# Mutating a nanobody against a bacterial AraC family transcriptional regulator

Target, an AraC family transcriptional regulator: MILLFCEIMRQYKDRQIFAGRRDIRQIMEILDYIEKNCLSITLKSTADHFGFHPNYLSSYIKKSTGQSFKELIIMQKMCQACFYLTNTEMPVYEIAEKIGYDNLGFFYKEFEKLYHMTPQTYRQLKI

Starting nanobody, numbered sequentially like the target: QVQLQESGGGLVQPGGSLRLSCAASGLTVSSSSASWYRQAPGKERELVATTSASTGIAQYADSVKGRFTISRDNAKNTVSLQMNSLKPEDTAVYYCNLLHVEDDLVYEYWGQGTQVTVSS

A model of the two together, with the target as the first chain:
Amino acid sequence: MILLFCEIMRQYKDRQIFAGRRDIRQIMEILDYIEKNCLSITLKSTADHFGFHPNYLSSYIKKSTGQSFKELIIMQKMCQACFYLTNTEMPVYEIAEKIGYDNLGFFYKEFEKLYHMTPQTYRQLKI
Amino acid sequence: QVQLQESGGGLVQPGGSLRLSCAASGLTVSSSSASWYRQAPGKERELVATTSASTGIAQYADSVKGRFTISRDNAKNTVSLQMNSLKPEDTAVYYCNLLHVEDDLVYEYWGQGTQVTVSS
Repeated sequence: MILLFCEIMRQYKDRQIFAGRRDIRQIMEILDYIEKNCLSITLKSTADHFGFHPNYLSSYIKKSTGQSFKELIIMQKMCQACFYLTNTEMPVYEIAEKIGYDNLGFFYKEFEKLYHMTPQTYRQLKI
Repeated sequence: QVQLQESGGGLVQPGGSLRLSCAASGLTVSSSSASWYRQAPGKERELVATTSASTGIAQYADSVKGRFTISRDNAKNTVSLQMNSLKPEDTAVYYCNLLHVEDDLVYEYWGQGTQVTVSS
């Protein structure tokens, strides 16, 4: 929850998306669920879990966060990668496998899209 | 065979400038993530600057931000580090690093280093 929510706020810097909404609890429950289950869920299975039609959930997530369901999954996986990079000596290829990437090149590309550096350089750079 | 060769190091006074260059052979710079590292005597090697193959956006260590600029020259197949407002604490051996991902494998290459000395 806290990590994924914070990353969304960092990417958009538009706190008014969430501010003043009486129904913010629903989106926060969905984000918490995604954070806890990102390796095993799909849009359909998540929609089923919350009792929504997939099209409704997709639109609701996009409207509420500015991100698609797929983008949120990727963001959570990258947050988990950063945790391993800073808190362990786990090799980068092993981190990629642990967060569900079987293509290392695709992992590097997606990581670089968010952080503008390779996972190896992220580990070396004190931010 | 991939080879990286740094050049442009030397002795310079505080406040001076140097431009380091890293020439690559056997590897295309445009498709690689490029970085400059430095190592002062008795210290661990540290990242100075990096630029992403995917985004082209550069990132810098706080200690050099605003003073150093990393760039690529794809036509010459080189990576450069423009170093301005140099300080004695910038004294180190500077290393070029290229990282290339191909066929789901990661290839990392290092140059031999070039000495930069900032002293009166």

All structures and effects on binding described here were computed, and none was tested experimentally.

## V101M

V101M, in the binder's CDR3, gave a poorer predicted binder than the starting parent. Valine had rested against the target's Y108, whereas the methionine design could not be placed reliably. A long, flexible side chain may suit that aromatic surface less well than a compact one.

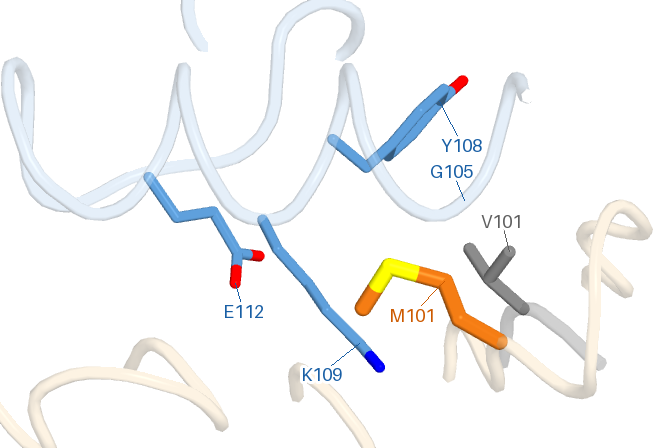
V101M near target Y108, with the old side chain gray, the new one orange and target residues blue. Each close-up shows one of several predicted models, with close polar atoms joined by dashes; the discussion ignores those that don't recur across predictions.

## S52W

Predicted affinity decreased sharply with S52W in CDR2. Serine had hydrogen-bonded to the target's E112 and lain against H116. Tryptophan yielded no dependable model of the complex, perhaps because its indole was too bulky for the site.

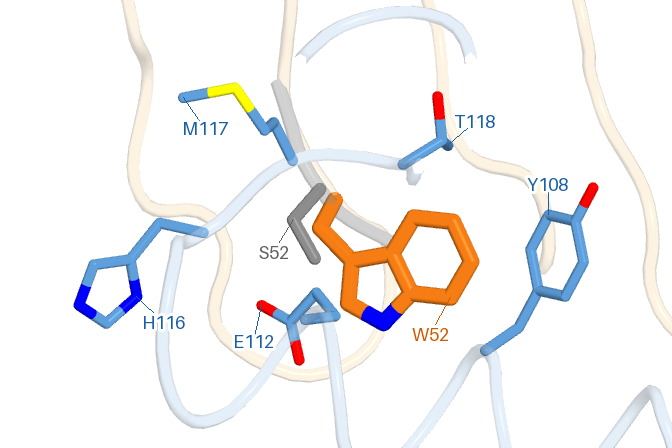
S52W beside target E112, H116 and M117.

## S54R

S54R, also in CDR2, left predicted binding about unchanged. Serine's side-chain and backbone hydrogen bonds to the target's E112 were lost, and arginine lay along K109 and E112 without forming a salt bridge. New contacts from binder T50, T55 and L99 may have compensated.

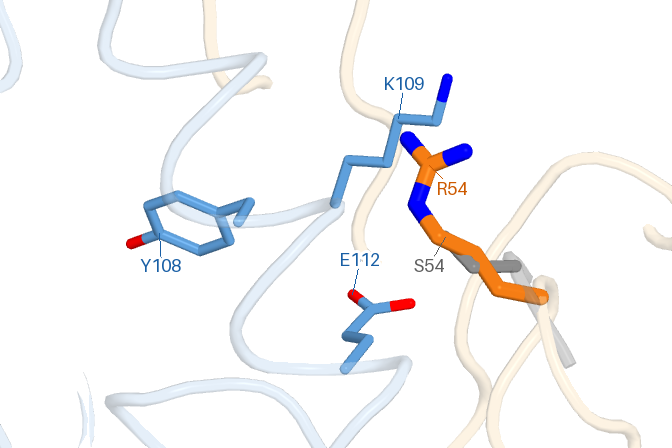
S54R with target Y108, K109 and E112.

## T50R

The CDR2 mutation T50R was predicted to be very harmful. Threonine had only grazed the target's M117 and T121, and with arginine no convincing binding mode emerged. There was probably too little room for a long, charged side chain.

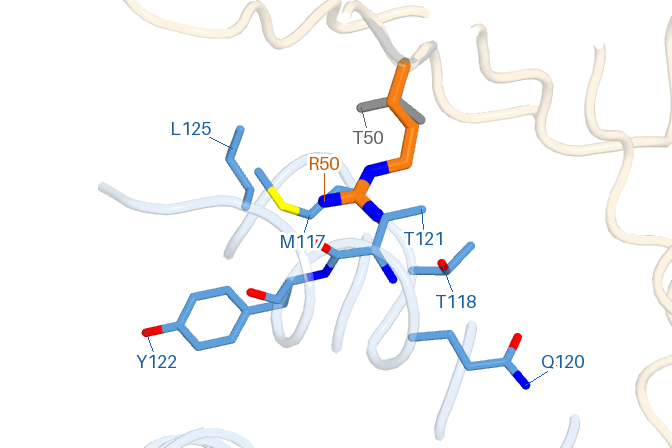
T50R, laid onto the parent's pose, near target M117 and T121.

## T55I and D104E

Together, T55I in CDR2 and D104E in CDR3 were predicted to diminish binding greatly. T55 had sat at the edge of the target's E112, K113 and H116, while D104 had touched N103 and L104 and hydrogen-bonded to the L104 backbone. The new complex was too uncertain to interpret, so either the lost hydroxyl or the longer acid could have been responsible.

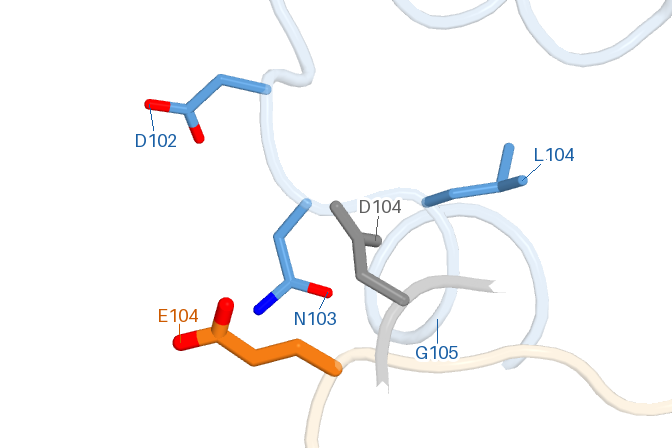
D104E beside target D102, N103, L104 and G105.

## S52E

S52E was predicted to be harmless, though no improvement. Glutamate stayed against the target's H116 and exchanged serine's hydrogen bond to E112 for one to that histidine. Binder S54 lost its hold on E112, while T50 gained contact with target T121 and D104 bonded to target N103. Gains and losses apparently balanced.

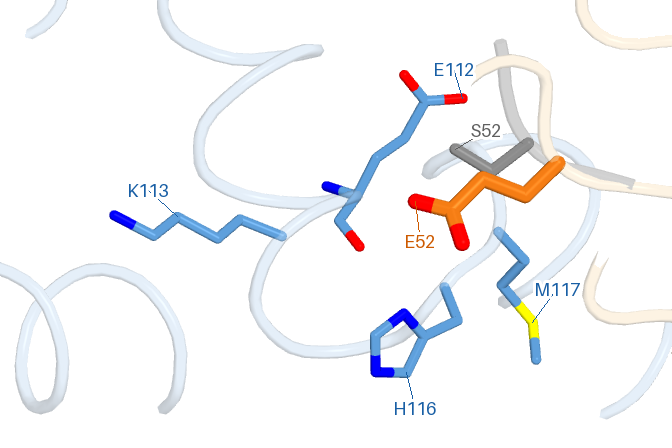
S52E with target E112 and H116.

## S54T

S54T made a better predicted binder and became the parent. Threonine kept the side-chain hydrogen bond and contact with the target's E112, although the backbone bond disappeared. Binder T50 and T55 settled against target T121 and H116, respectively. Arginine had brought those contacts too, so threonine's advantage may have been gaining them while retaining a hydroxyl for the carboxylate.

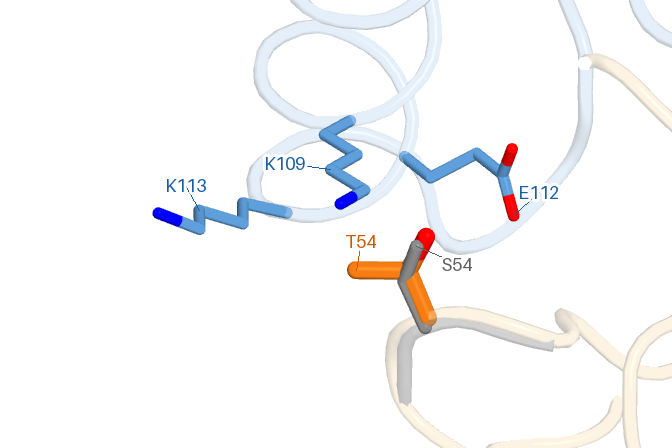
S54T near target K109, E112 and K113.

## L99I and V101I

Predicted affinity hardly moved with the CDR3 pair L99I and V101I, and the S54T parent stayed. Residue 99 shifted from the target's Y108 and Q120 to T118 and Q120, while I101 touched Y108 as valine had. These conservative hydrophobic swaps seemed to rearrange contacts without improving them.

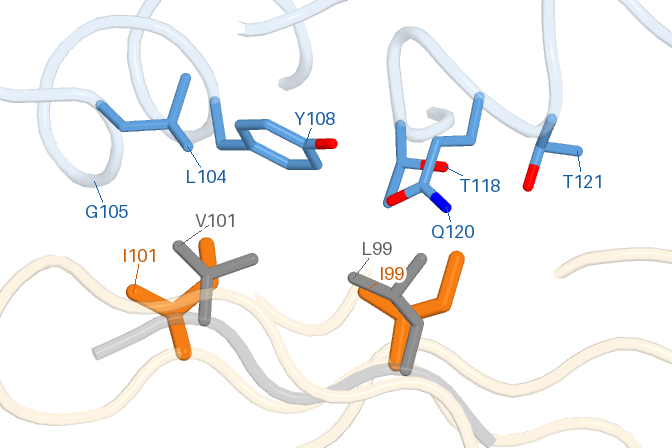
L99I and V101I with target Y108, T118 and Q120.

## V106W

V106W, in CDR3, produced a much poorer predicted binder. Valine had sat against the target's Y108, but tryptophan merely brushed L104, Y108 and Q120. The large ring apparently could not settle against the tyrosine.

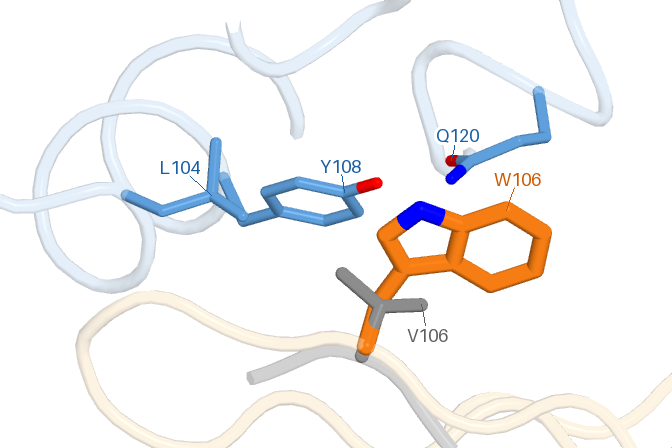
V106W near target L104, Y108 and Q120.

## L99Q

L99Q was predicted to boost binding and joined S54T in the parent. Leucine had leaned on the target's Y108 and Q120. Glutamine left Y108, lay against T118 and Q120, and hydrogen-bonded to T118 and T121. Isoleucine had reached the same patch without benefit, which suggested that the amide mattered, offering these threonines a polar partner.

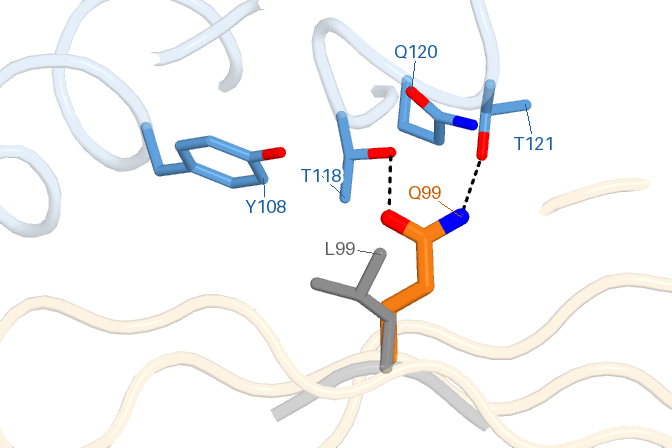
L99Q with target Y108, T118, Q120 and T121.

## D104N and V106S

Predicted affinity increased with D104N and V106S in CDR3, and both were carried forward. Asparagine gave up aspartate's packing against the target's N103 and L104, but kept a hydrogen bond to the L104 backbone and added one to the D102 backbone. Unlike a carboxylate, an amide can donate as well as accept, and it avoids placing negative charge near D102. Serine retained valine's contact with target Y108 but not L104. Neither mutation was tried alone, so the credit could not be divided.

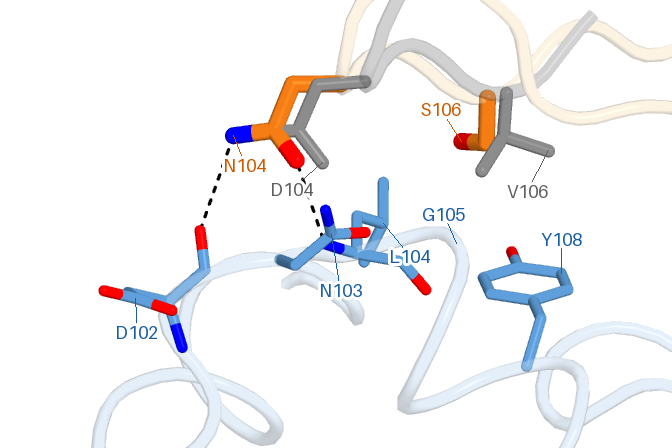
D104N and V106S near target D102, L104 and Y108.

## T55V and S106T

Combining T55V with S106T was predicted to diminish binding severely. In this parent, T55 hydrogen-bonded to the target's H116 and rested against it, whereas valine only skimmed E112, K113 and H116. Binder S33 and S52 also lost their bonds to E112, despite new ones from binder Q59 and E108 to target H116 and Q120, respectively. Residue 106 still touched target Y108. Losing the hydroxyl at 55 therefore seemed the likelier cause, though it was not isolated.

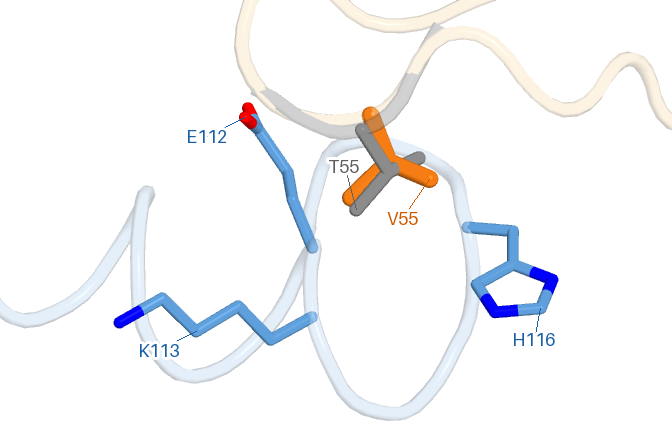
T55V beside target E112, K113 and H116.

## S52R

S52R was a far poorer predicted binder than the parent. Serine had been bonded to the target's E112 and nestled against E112 and H116, but arginine left the binding orientation unresolved. Since glutamate was tolerated and tryptophan was not, size probably mattered more here than a complementary charge.

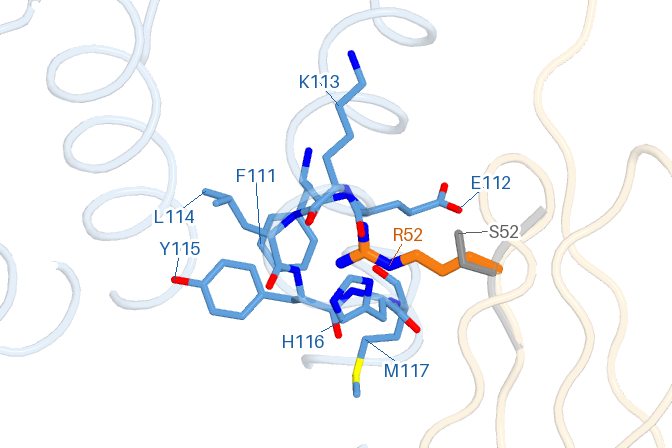
S52R, laid onto the parent's pose, near target E112, H116 and M117.

## S33T and Q99I

S33T in CDR1, paired with Q99I, was predicted to be harmful. Threonine preserved serine's hydrogen bond to the target's E112 and added contact with T118. Isoleucine still touched target T118 and Q120 but could not make glutamine's bonds to T118 and T121. Those losses plausibly outweighed new backbone bonds from binder A53 and T54 to E112, although S33T may have contributed to the decline.

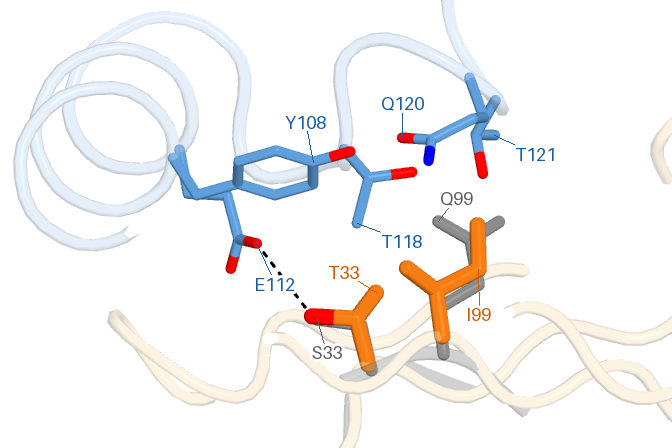
Q99I and S33T with target E112, T118, Q120 and T121.

## S35R

Predicted affinity decreased steeply with S35R in CDR1. Serine had scarcely reached the target's T121, whereas arginine pressed against it and formed a hydrogen bond. Binder Q99, however, lost its bond to T121 and bonded to Q120 instead, while binder L47 and T50 lost contact with T121 and M117, respectively. Arginine seemed to gain its place by displacing its neighbors.

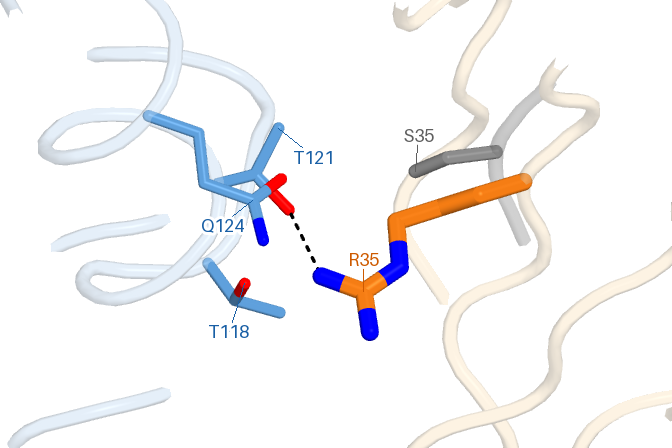
S35R near target T118, T121 and Q124.

## S52T

S52T was predicted to be roughly neutral and was not kept. Threonine touched the target's E112 and M117, giving up serine's E112 hydrogen bond and H116 contact. Binder S33 also lost its bond to E112, and binder E108 bonded to target Q124 as the framework's Y37 lost contact with it. The contacts did not readily explain why these losses cost so little.

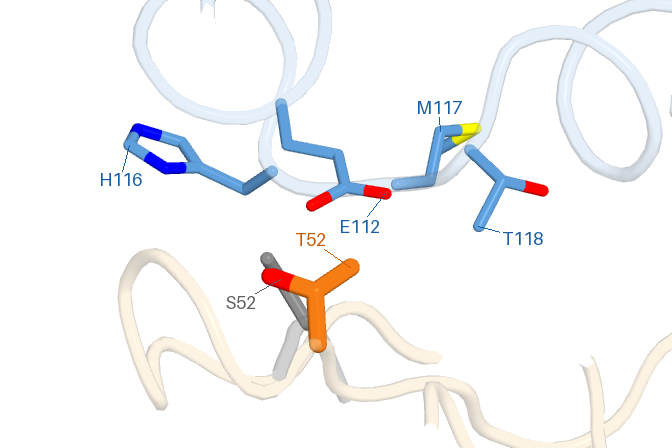
S52T with target E112, H116 and M117.

## The resulting design

The best design carried S54T, L99Q, D104N and V106S. It was a far better predicted binder than the starting nanobody, with moderate confidence in its modeled interface.

Its sequence: QVQLQESGGGLVQPGGSLRLSCAASGLTVSSSSASWYRQAPGKERELVATTSATTGIAQYADSVKGRFTISRDNAKNTVSLQMNSLKPEDTAVYYCNLQHVEDNLSYEYWGQGTQVTVSS

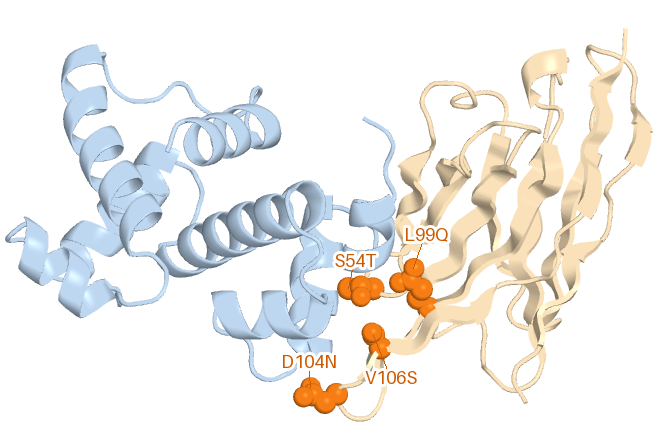
The final complex, with the target pale blue, the binder pale orange and the mutated side chains as orange spheres.

## What the predictions favored

The predictions favored small hydroxyl side chains around the target's E112 and H116, with binder S33, S52 and T54 bonding to the glutamate and T55 to the histidine. Position 52 also accepted threonine or glutamate. Amides were favored in CDR3, with Q99 facing target T118 and T121, and N104, introduced alongside S106, facing the backbone of target D102 and L104.

Compact residues at binder 101 and 106 covered target Y108. Binder T50, I57 and Q59 completed the contact across target H116, M117 and T121, while framework Y37 met Q124 and L47 met T121 and L125.

Bulk was the main thing to avoid: arginine at binder 35, 50 or 52, tryptophan at 52 or 106, and methionine at 101. Designs that replaced T55 or Q99 with a hydrophobic residue also had lower predicted affinity, though each carried another mutation.